# Recognition of a Rho-GAP domain by a designed nanobody

The starting design was a 116-residue nanobody (VHH), modelled with all three of its binding loops against a largely helical face of a Rho-GAP domain-containing protein from Euteleostomi.

Target sequence: VWWLALLPHSSKVWVQIHHQASLSGVCMFSLCLQNVFGCDLATLCSHEKTTVPSFVQKCIHAVERRGLDIDGLYRVSGNLAVIQKLRFKADHGKINQRWEDVHVITGALKLFFRELPEPLFPYSHFNKFISMRDLIESLPDPNHDTMRLLFGHLHRFAAPFTSVLFIEYGQDNRMTVQNVAIVFGPTLLRPEMESGNIAMYMVFQNQIVEFILNEYNYLFQ

Starting nanobody: EVKLVESGGGLVQPGGSLRLSCAASGSISSFRLVGWYRQTPGKQRDLVADIMGEGFTFYGDSVKGRFTISRDNTKNTVYLQMNSLKPEDTAVYYCYGLYRRGREYWGQGTQVTVSS

Backbone model:
């Protein structure tokens, strides 16, 4: 891969050679400096010199601009081939700004979180639920700030009915807090190993997401 | 009902600075996005910078590192600090607000001219 020749510490050259001999993709050995998807969150944010990946910020910004009243937002699946094309463009720094179907953008964002080597809600924090506020405050900056942005976005369009949220978009997009939690629970809170009761883990994941959505302002002041 | 009023535009030499202000007649915390677009004659309006409710900022590629967007919620005002101005920054700058329900608000625009 000649385009890596001017980057003596580039992991892209190592990954191409390793990929031919072995398919074990290690983000720090691959195109982490160039790749967005599949890169460790802290590593990606350190490279970008931000606490929230640029891809995540751009996706959320685009959805916010398009409208939060779109029926089935985050639930409806975009065209998979187009999502994979967007993924490829993101890894090569060629993200189109506003032309993608919103369901492609949300699909790509969900894919980004699913492909994190460690989920947004880290394994080290998954089994330590004393106080959600204390847990969130203890997160590494990339995890904390990415959760703050993502859940702020989700909070704005999910339909918990309160006086402040009376003007929110839940009835228009038909996305309830429960619908959002079903989509984002497994995406953001994967257990490190299958440990037995999958049904209980699925309920637990959803309850955590629902709690964070319902208590967003308290948790992320 | 909500009005956005820009100020601070003008003529400046290359390398100079300007600070644009946008005063809103309503609470800027009600906006999902608030910020600035610019337009040169014969072209579409381009995003310069905006700020989300959580405080995250977005910049167009041509202004990153030179422009800084900020807000003062108590004064219902959004600011755009423009440093290291280039002739290519010459445009009409519009304040833009997007309410939570999708209603868009535009200011009348303020001219920024960068020439030597």
């Amino acid at each position: 891969v000649w385009w890596l020749a001017l980057l003596p510490h580039s992991s892209k050259v190592w990954v191409q050679i390793h990929h031919q001999a072995s398919l074990s993709g290690v983000c720090m050995f691959s195109l982490c400096l160039q790749n967005v998807f599949g890169c460790d969150l802290a590593t990606l944010c350190s490279h970008e010199k931000t606490t929230v990946p640029s891809f995540v910020q751009k996706c959320i910004h685009a959805v916010e601009r398009r409208g939060l009243d779109i029926d089935g937002l985050y639930r409806v699946s975009g065209n998979l081939a187009v999502i994979q094309k967007l993924r490829f463009k993101a890894d090569h720094g060629k993200i189109n700004q506003r032309w993608e179907d919103v369901h492609v953008i949300t699909g790509a964002l969900k894919l980004f979180f699913r492909e994190l080597p460690e989920p947004l809600f880290p394994y080290s924090h998954f089994n330590k639920f004393i106080s959600m506020r204390d847990l969130i405050e203890s997160l590494p900056d990339p995890n904390h700030d990415t959760m703050r942005l993502l859940f702020g976005h989700l909070h704005r369009f999910a339909a918990p009915f309160t006086s402040v949220l009376f003007i929110e978009y839940g009835q228009d997009n038909r996305m309830t807090v429960q619908n959002v939690a079903i989509v984002f629970g497994p995406t953001l809170l994967r257990p490190e190993m299958e440990s037995g009761n999958i049904a209980m883990y699925m309920v637990f994941q959803n309850q955590i997401v629902e709690f964070i959505l319902n208590e967003y302002n308290y948790l992320f002041q | 009902e909500v009005k956005l009023v820009e100020s601070g535009g003008g003529l400046v030499q290359p390398g100079g600075s300007l600070r644009l202000s946008c005063a809103a007649s309503g609470s800027i915390s009600s906006f999902r996005l608030v910020g600035w677009y610019r337009q040169t004659p014969g072209k579409q309006r381009d995003l310069v910078a905006d700020i989300m409710g959580e405080g995250f900022t977005f910049y167009g590629d041509s202004v990153k590192g030179r422009f800084t967007i900020s807000r003062d919620n108590t004064k219902n005002t959004v600011y755009l600090q423009m440093n290291s101005l280039k002739p290519e920054d010459t445009a009409v700058y519009y304040c833009y607000g997007l309410y939570r329900r999708g209603r868009e608000y535009w200011g009348q625009g303020t001219q920024v001219t960068v020439s030597s």

All structures and outcomes described here were computed, and remain plausible predictions that no measurement has confirmed. Residues are numbered sequentially along each chain, without an antibody numbering scheme.

The binder's CDR1 lay over target Glu64 and Arg65. CDR2 covered target His61 and reached Leu149 and Arg156, while CDR3 met target Glu168, Tyr169 and Asp172. A script chose the edits, and each candidate was made from and compared with the template, the best design up to that point.

## CDR2 and the surface around target His61

The first candidate combined p.Asp50Gln and p.Phe58Leu. Both original residues rested against target His61, and Asp50 also hydrogen-bonded to it. The candidate ranked far lower than the template. It could not be placed reliably, so disruption of the polar and aromatic setting of His61 was only an inference, and neither edit could be singled out.

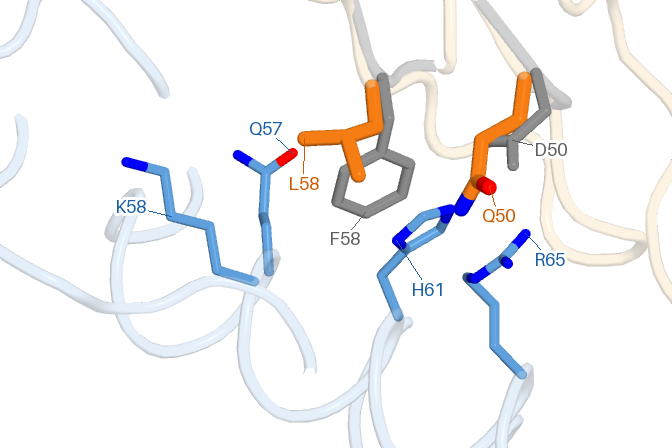
Edits p.Asp50Gln and p.Phe58Leu laid onto the template's pose, with old side chains in gray, new ones in orange and target Gln57, Lys58, His61 and Arg65 in blue. These views use one predicted model apiece and draw its polar contacts as dashes; the text follows the consensus of the predictions, so the two can differ.

The edit p.Phe58Tyr added a hydroxyl to the ring that lay against target His61. This candidate was predicted to bind worse. Its pose was uncertain, although the site may have offered the hydroxyl too little room or no partner.

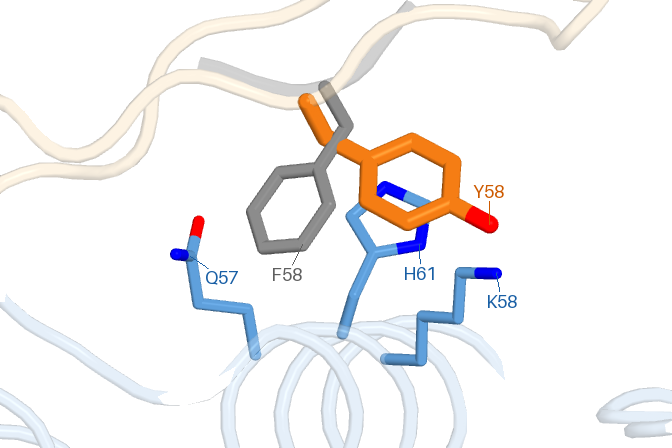
Edit p.Phe58Tyr beside target Gln57, Lys58 and His61.

With p.Asp50Pro, proline replaced the hydrogen-bonding partner of target His61. The result was far inferior by the score. No dependable pose emerged, but proline cannot make that side-chain bond and may also have distorted the strand leading into CDR2.

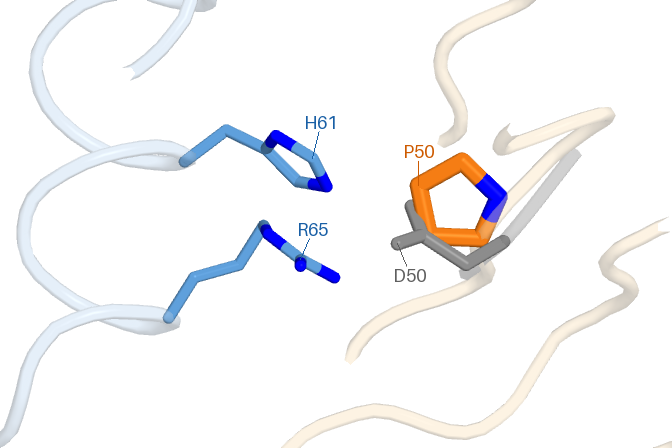
Edit p.Asp50Pro laid onto the template's pose, near target His61 and Arg65.

## The loops facing target Glu64, Arg156 and Tyr169

Another candidate paired p.Met52Asp with p.Arg101Lys. Binder Met52 had touched target Ile60, His61, Glu64 and Leu149, while Arg101 had hydrogen-bonded to target Glu168 and Tyr169 and formed a salt bridge with Asp172. Together the edits were predicted to be severely damaging. The new contacts could not be established. A carboxylate beside target Glu64 was a plausible liability, but its effect was not separated from that of the lysine.

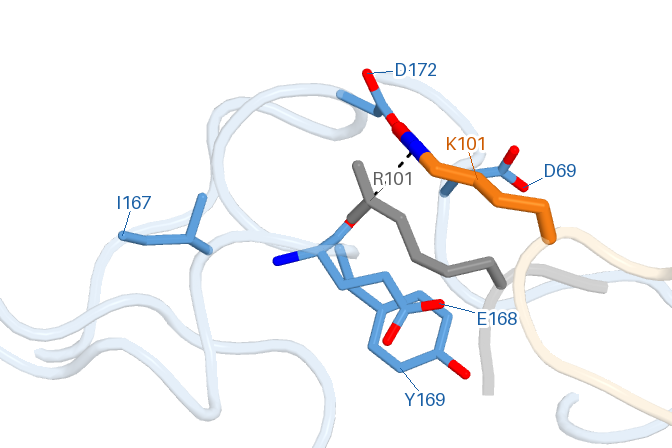
Edit p.Arg101Lys among target Asp69, Glu168, Tyr169 and Asp172.

The edits p.Glu54Ala and p.Arg100Asn both removed charges. Binder Glu54 had paired with target Arg156 and made a backbone hydrogen bond to Arg148, and binder Arg100 had paired with target Glu168. The candidate ranked about level with the template and was not adopted. Ala54 only grazed Arg156, whereas Asn100 lay against target Tyr169 and hydrogen-bonded to it. Either the salt bridges contributed little or the new contacts offset their loss.

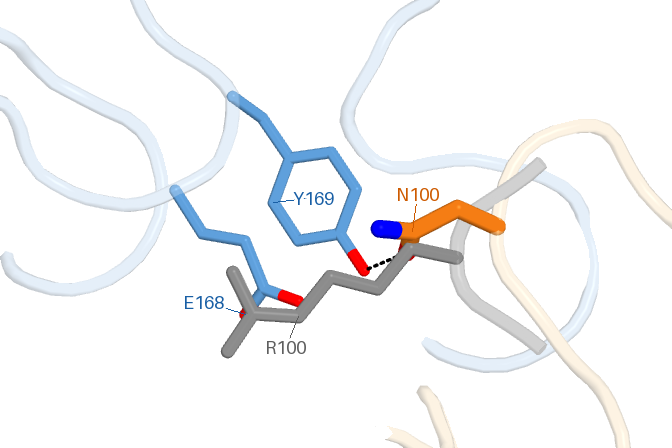
Edit p.Arg100Asn near target Glu168 and Tyr169, with the template laid onto the candidate's pose.

In CDR1, p.Arg32Tyr replaced a residue that engaged both the backbone and the carboxylate of target Glu64, leaned on Leu68 and hydrogen-bonded to Tyr169. This candidate ranked lower. Its placement was unreliable, but a neutral ring probably could not reproduce the pairing of arginine with an acid.

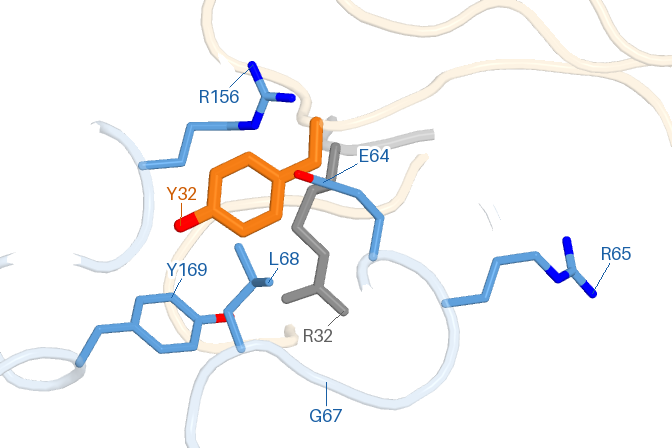
Edit p.Arg32Tyr facing target Glu64, Leu68, Arg156 and Tyr169.

## CDR3 and the adjoining surface

At the base of CDR3, p.Tyr96Thr shortened a residue that only brushed target Arg65. The candidate was superior by the score and became the template. Thr96 was similarly peripheral, but binder Leu33 now met target His61 and binder Tyr37 settled against Arg65. Binder Met52 lost target Ile60, and binder Arg32 approached the like charge of target Arg156. The smaller side chain may have let the interface reseat, since its own contacts did not explain the gain.

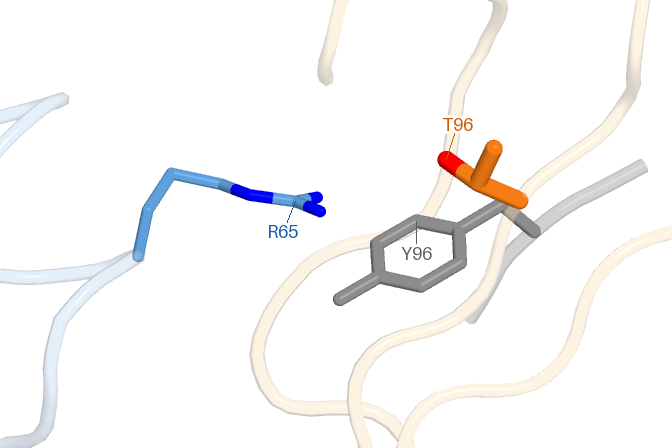
Edit p.Tyr96Thr near target Arg65.

The edit p.Arg100Leu altered a residue that had a salt bridge to target Glu168 and a backbone hydrogen bond to Tyr169. It was predicted to be tolerated, and the template stayed unchanged. Leu100 lay against target Arg156 and Tyr169, suggesting that nonpolar contact could stand in for the charge pair.

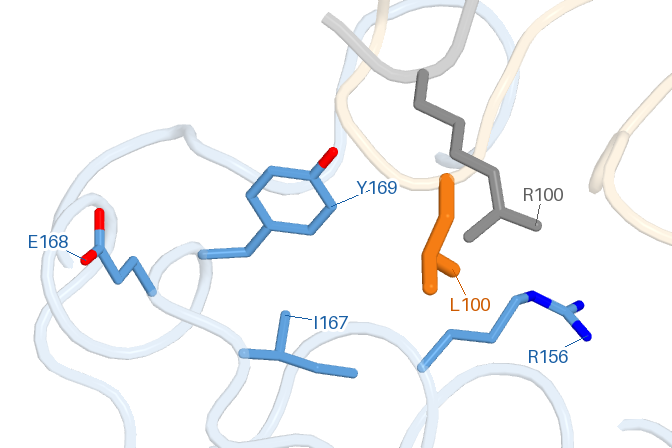
Edit p.Arg100Leu with target Arg156, Ile167, Glu168 and Tyr169.

Next, p.Met52Leu came with p.Gly102Asn. In this template, binder Met52 touched target Glu64 and Arg156, and Gly102 had no persistent partner. The pair was predicted to be advantageous, and both edits were carried forward. Leu52 kept the methionine's contacts, while Asn102 met target Gly67 and hydrogen-bonded to Asp69, which also gained a salt bridge from binder Arg101. The added hold on this target loop was a likely reason, although neither edit was tested alone.

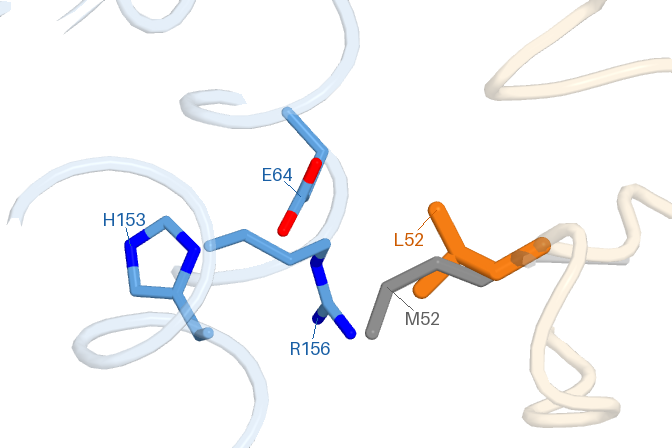
Edit p.Met52Leu beside target Glu64, His153 and Arg156.

## The rim and centre of the interface

The edit p.Thr57Leu changed a CDR2 residue that scarcely reached target Gln57. The ranking was essentially unchanged, and the edit was not kept. Leu57 remained just as marginal, which probably explained the indifference. The salt bridges from binder Glu54 to target Arg156 and from binder Arg101 to target Asp69 lapsed without evident cost.

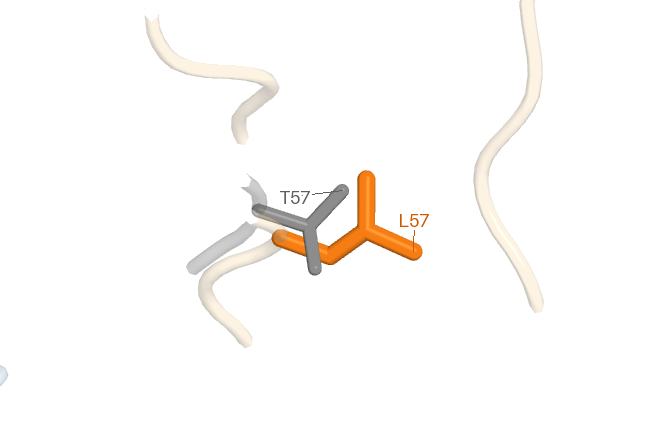
Edit p.Thr57Leu, with no target residue near enough to be drawn.

With p.Arg32Leu, a hydrocarbon replaced the side chain that contacted target Glu64, Leu68 and Tyr169. The candidate was predicted to bind far worse. Leu32 lost all those contacts and merely skimmed target Arg156. Taken with the tyrosine result, this suggested that the site called for arginine's reach, charge and hydrogen-bond donors.

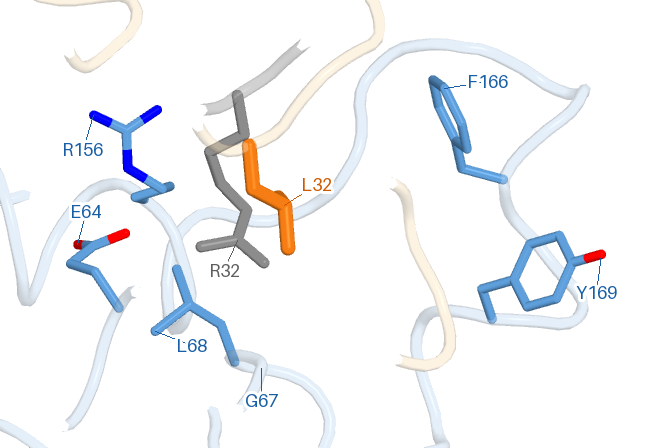
Edit p.Arg32Leu facing target Glu64, Leu68, Arg156 and Tyr169.

In CDR3, p.Arg101Gly removed the side chain that bridged to target Asp69 and Asp172. This candidate ranked alongside the template, which was retained. Gly101 hardly met target Tyr169, but binder Asn102 now rested on that ring. The lost bridges may have been worth little, as is common when water competes for exposed charges.

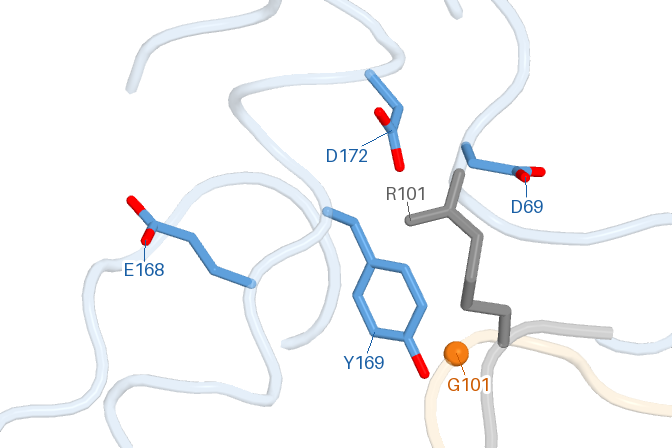
Edit p.Arg101Gly among target Asp69, Glu168, Tyr169 and Asp172.

The edit p.Asp50Gln then appeared alone. By now binder Asp50 formed a salt bridge with target Arg65 in addition to its contacts with His61. The candidate was inferior by the score. Gln50 kept a hydrogen bond to His61 but lost the close packing and the bridge, and binder Asp61 parted from target Lys58. A short, charged side chain apparently suited this basic patch better than a longer amide.

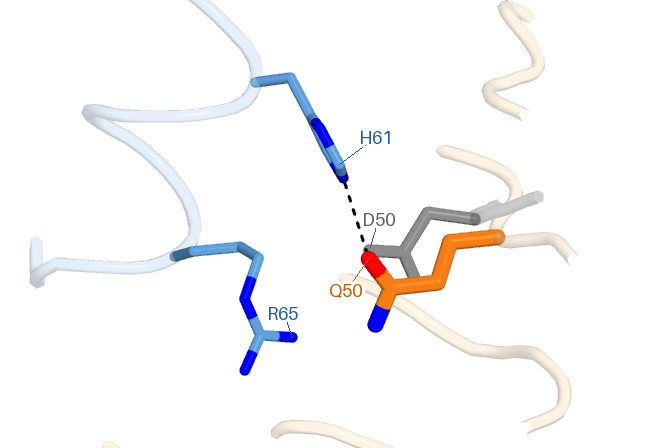
Edit p.Asp50Gln beside target His61 and Arg65.

## Around target Arg65 and Arg156

One candidate joined p.Ser29Arg to p.Thr96Leu. Binder Ser29 had no lasting target contact, and Thr96 lay at the fringe of target Arg65. The combination ranked lower. Neither new side chain gained a partner, but binder Arg32 lost its salt bridge to target Glu64, binder Leu33 lost contact with that glutamate, and binder Asp50 lost its bridge to Arg65. The harm seemed indirect and could not be assigned to either edit.

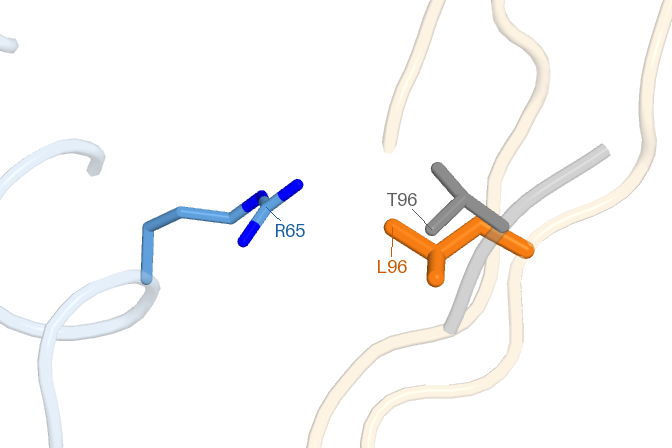
Edit p.Thr96Leu near target Arg65.

The edit p.Glu54Asp shortened the acid paired with target Arg156 by one methylene. This candidate ranked higher and became the template. Asp54 preserved the salt bridge, while binder Arg32 gained contact with Arg156 and binder Phe56 with target Gln57, although binder Arg101 let go of target Asp69. The shorter, less flexible acid may have allowed a snugger fit.

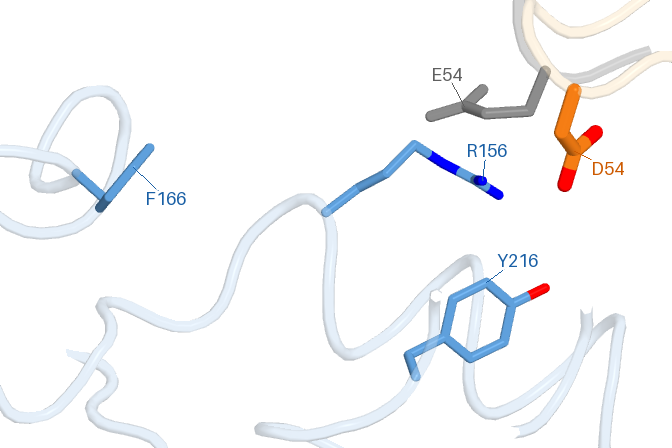
Edit p.Glu54Asp with target Arg156, Phe166 and Tyr216.

In CDR1, p.Leu33Ile moved the branch point of a side chain that lay across target Glu64 and Arg65. The edit was predicted to be damaging. Ile33 retained only Arg65, and binder Arg32 and Leu52 both lost contact with target Arg156. Branching nearer the backbone probably fitted this helix surface less well.

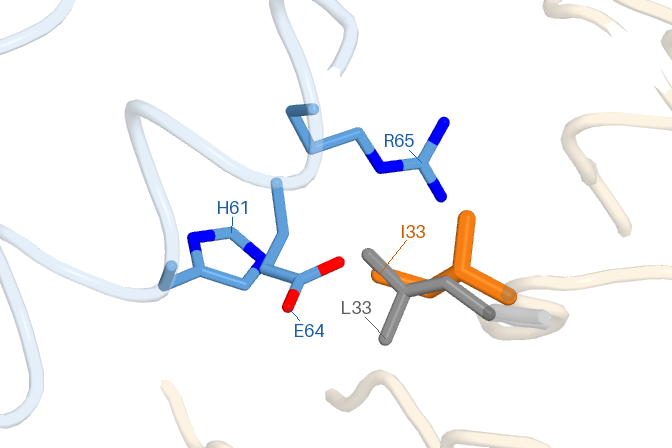
Edit p.Leu33Ile against target His61, Glu64 and Arg65.

## What the target asked of a binder

The best design overall carried p.Met52Leu, p.Glu54Asp, p.Tyr96Thr and p.Gly102Asn. It ranked far higher than the starting nanobody, and its interface was predicted with moderate confidence.

Final nanobody: EVKLVESGGGLVQPGGSLRLSCAASGSISSFRLVGWYRQTPGKQRDLVADILGDGFTFYGDSVKGRFTISRDNTKNTVYLQMNSLKPEDTAVYYCTGLYRRNREYWGQGTQVTVSS

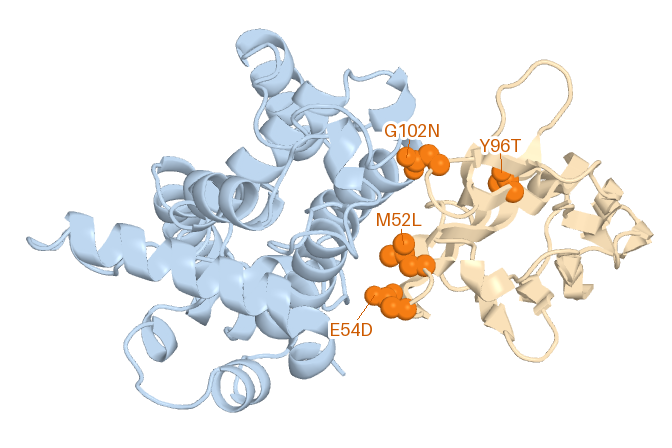
The whole final complex, with the target in pale blue, the binder in pale orange and side chains that differ from the start as orange spheres.

The predictions favored a close chemical match to the target helix bearing His61, Glu64 and Arg65. On the binder, this meant arginine at 32 for the glutamate, leucine at 33 across the helix, aspartate at 50 for the histidine and arginine, and phenylalanine at 58 against the histidine. Around that centre, they favored a short acid at 54 facing target Arg156, threonine at 96, and leucine at 52 together with an asparagine at 102 that reached target Asp69.

Binder positions 57, 100 and 101 were more permissive, even when salt bridges were lost. The predictions argued against uncharged replacements at 32 or 50, isoleucine at 33 and a ring hydroxyl at 58. An acid at 52 and leucine at 96 were also suspect, though each was seen only alongside another edit.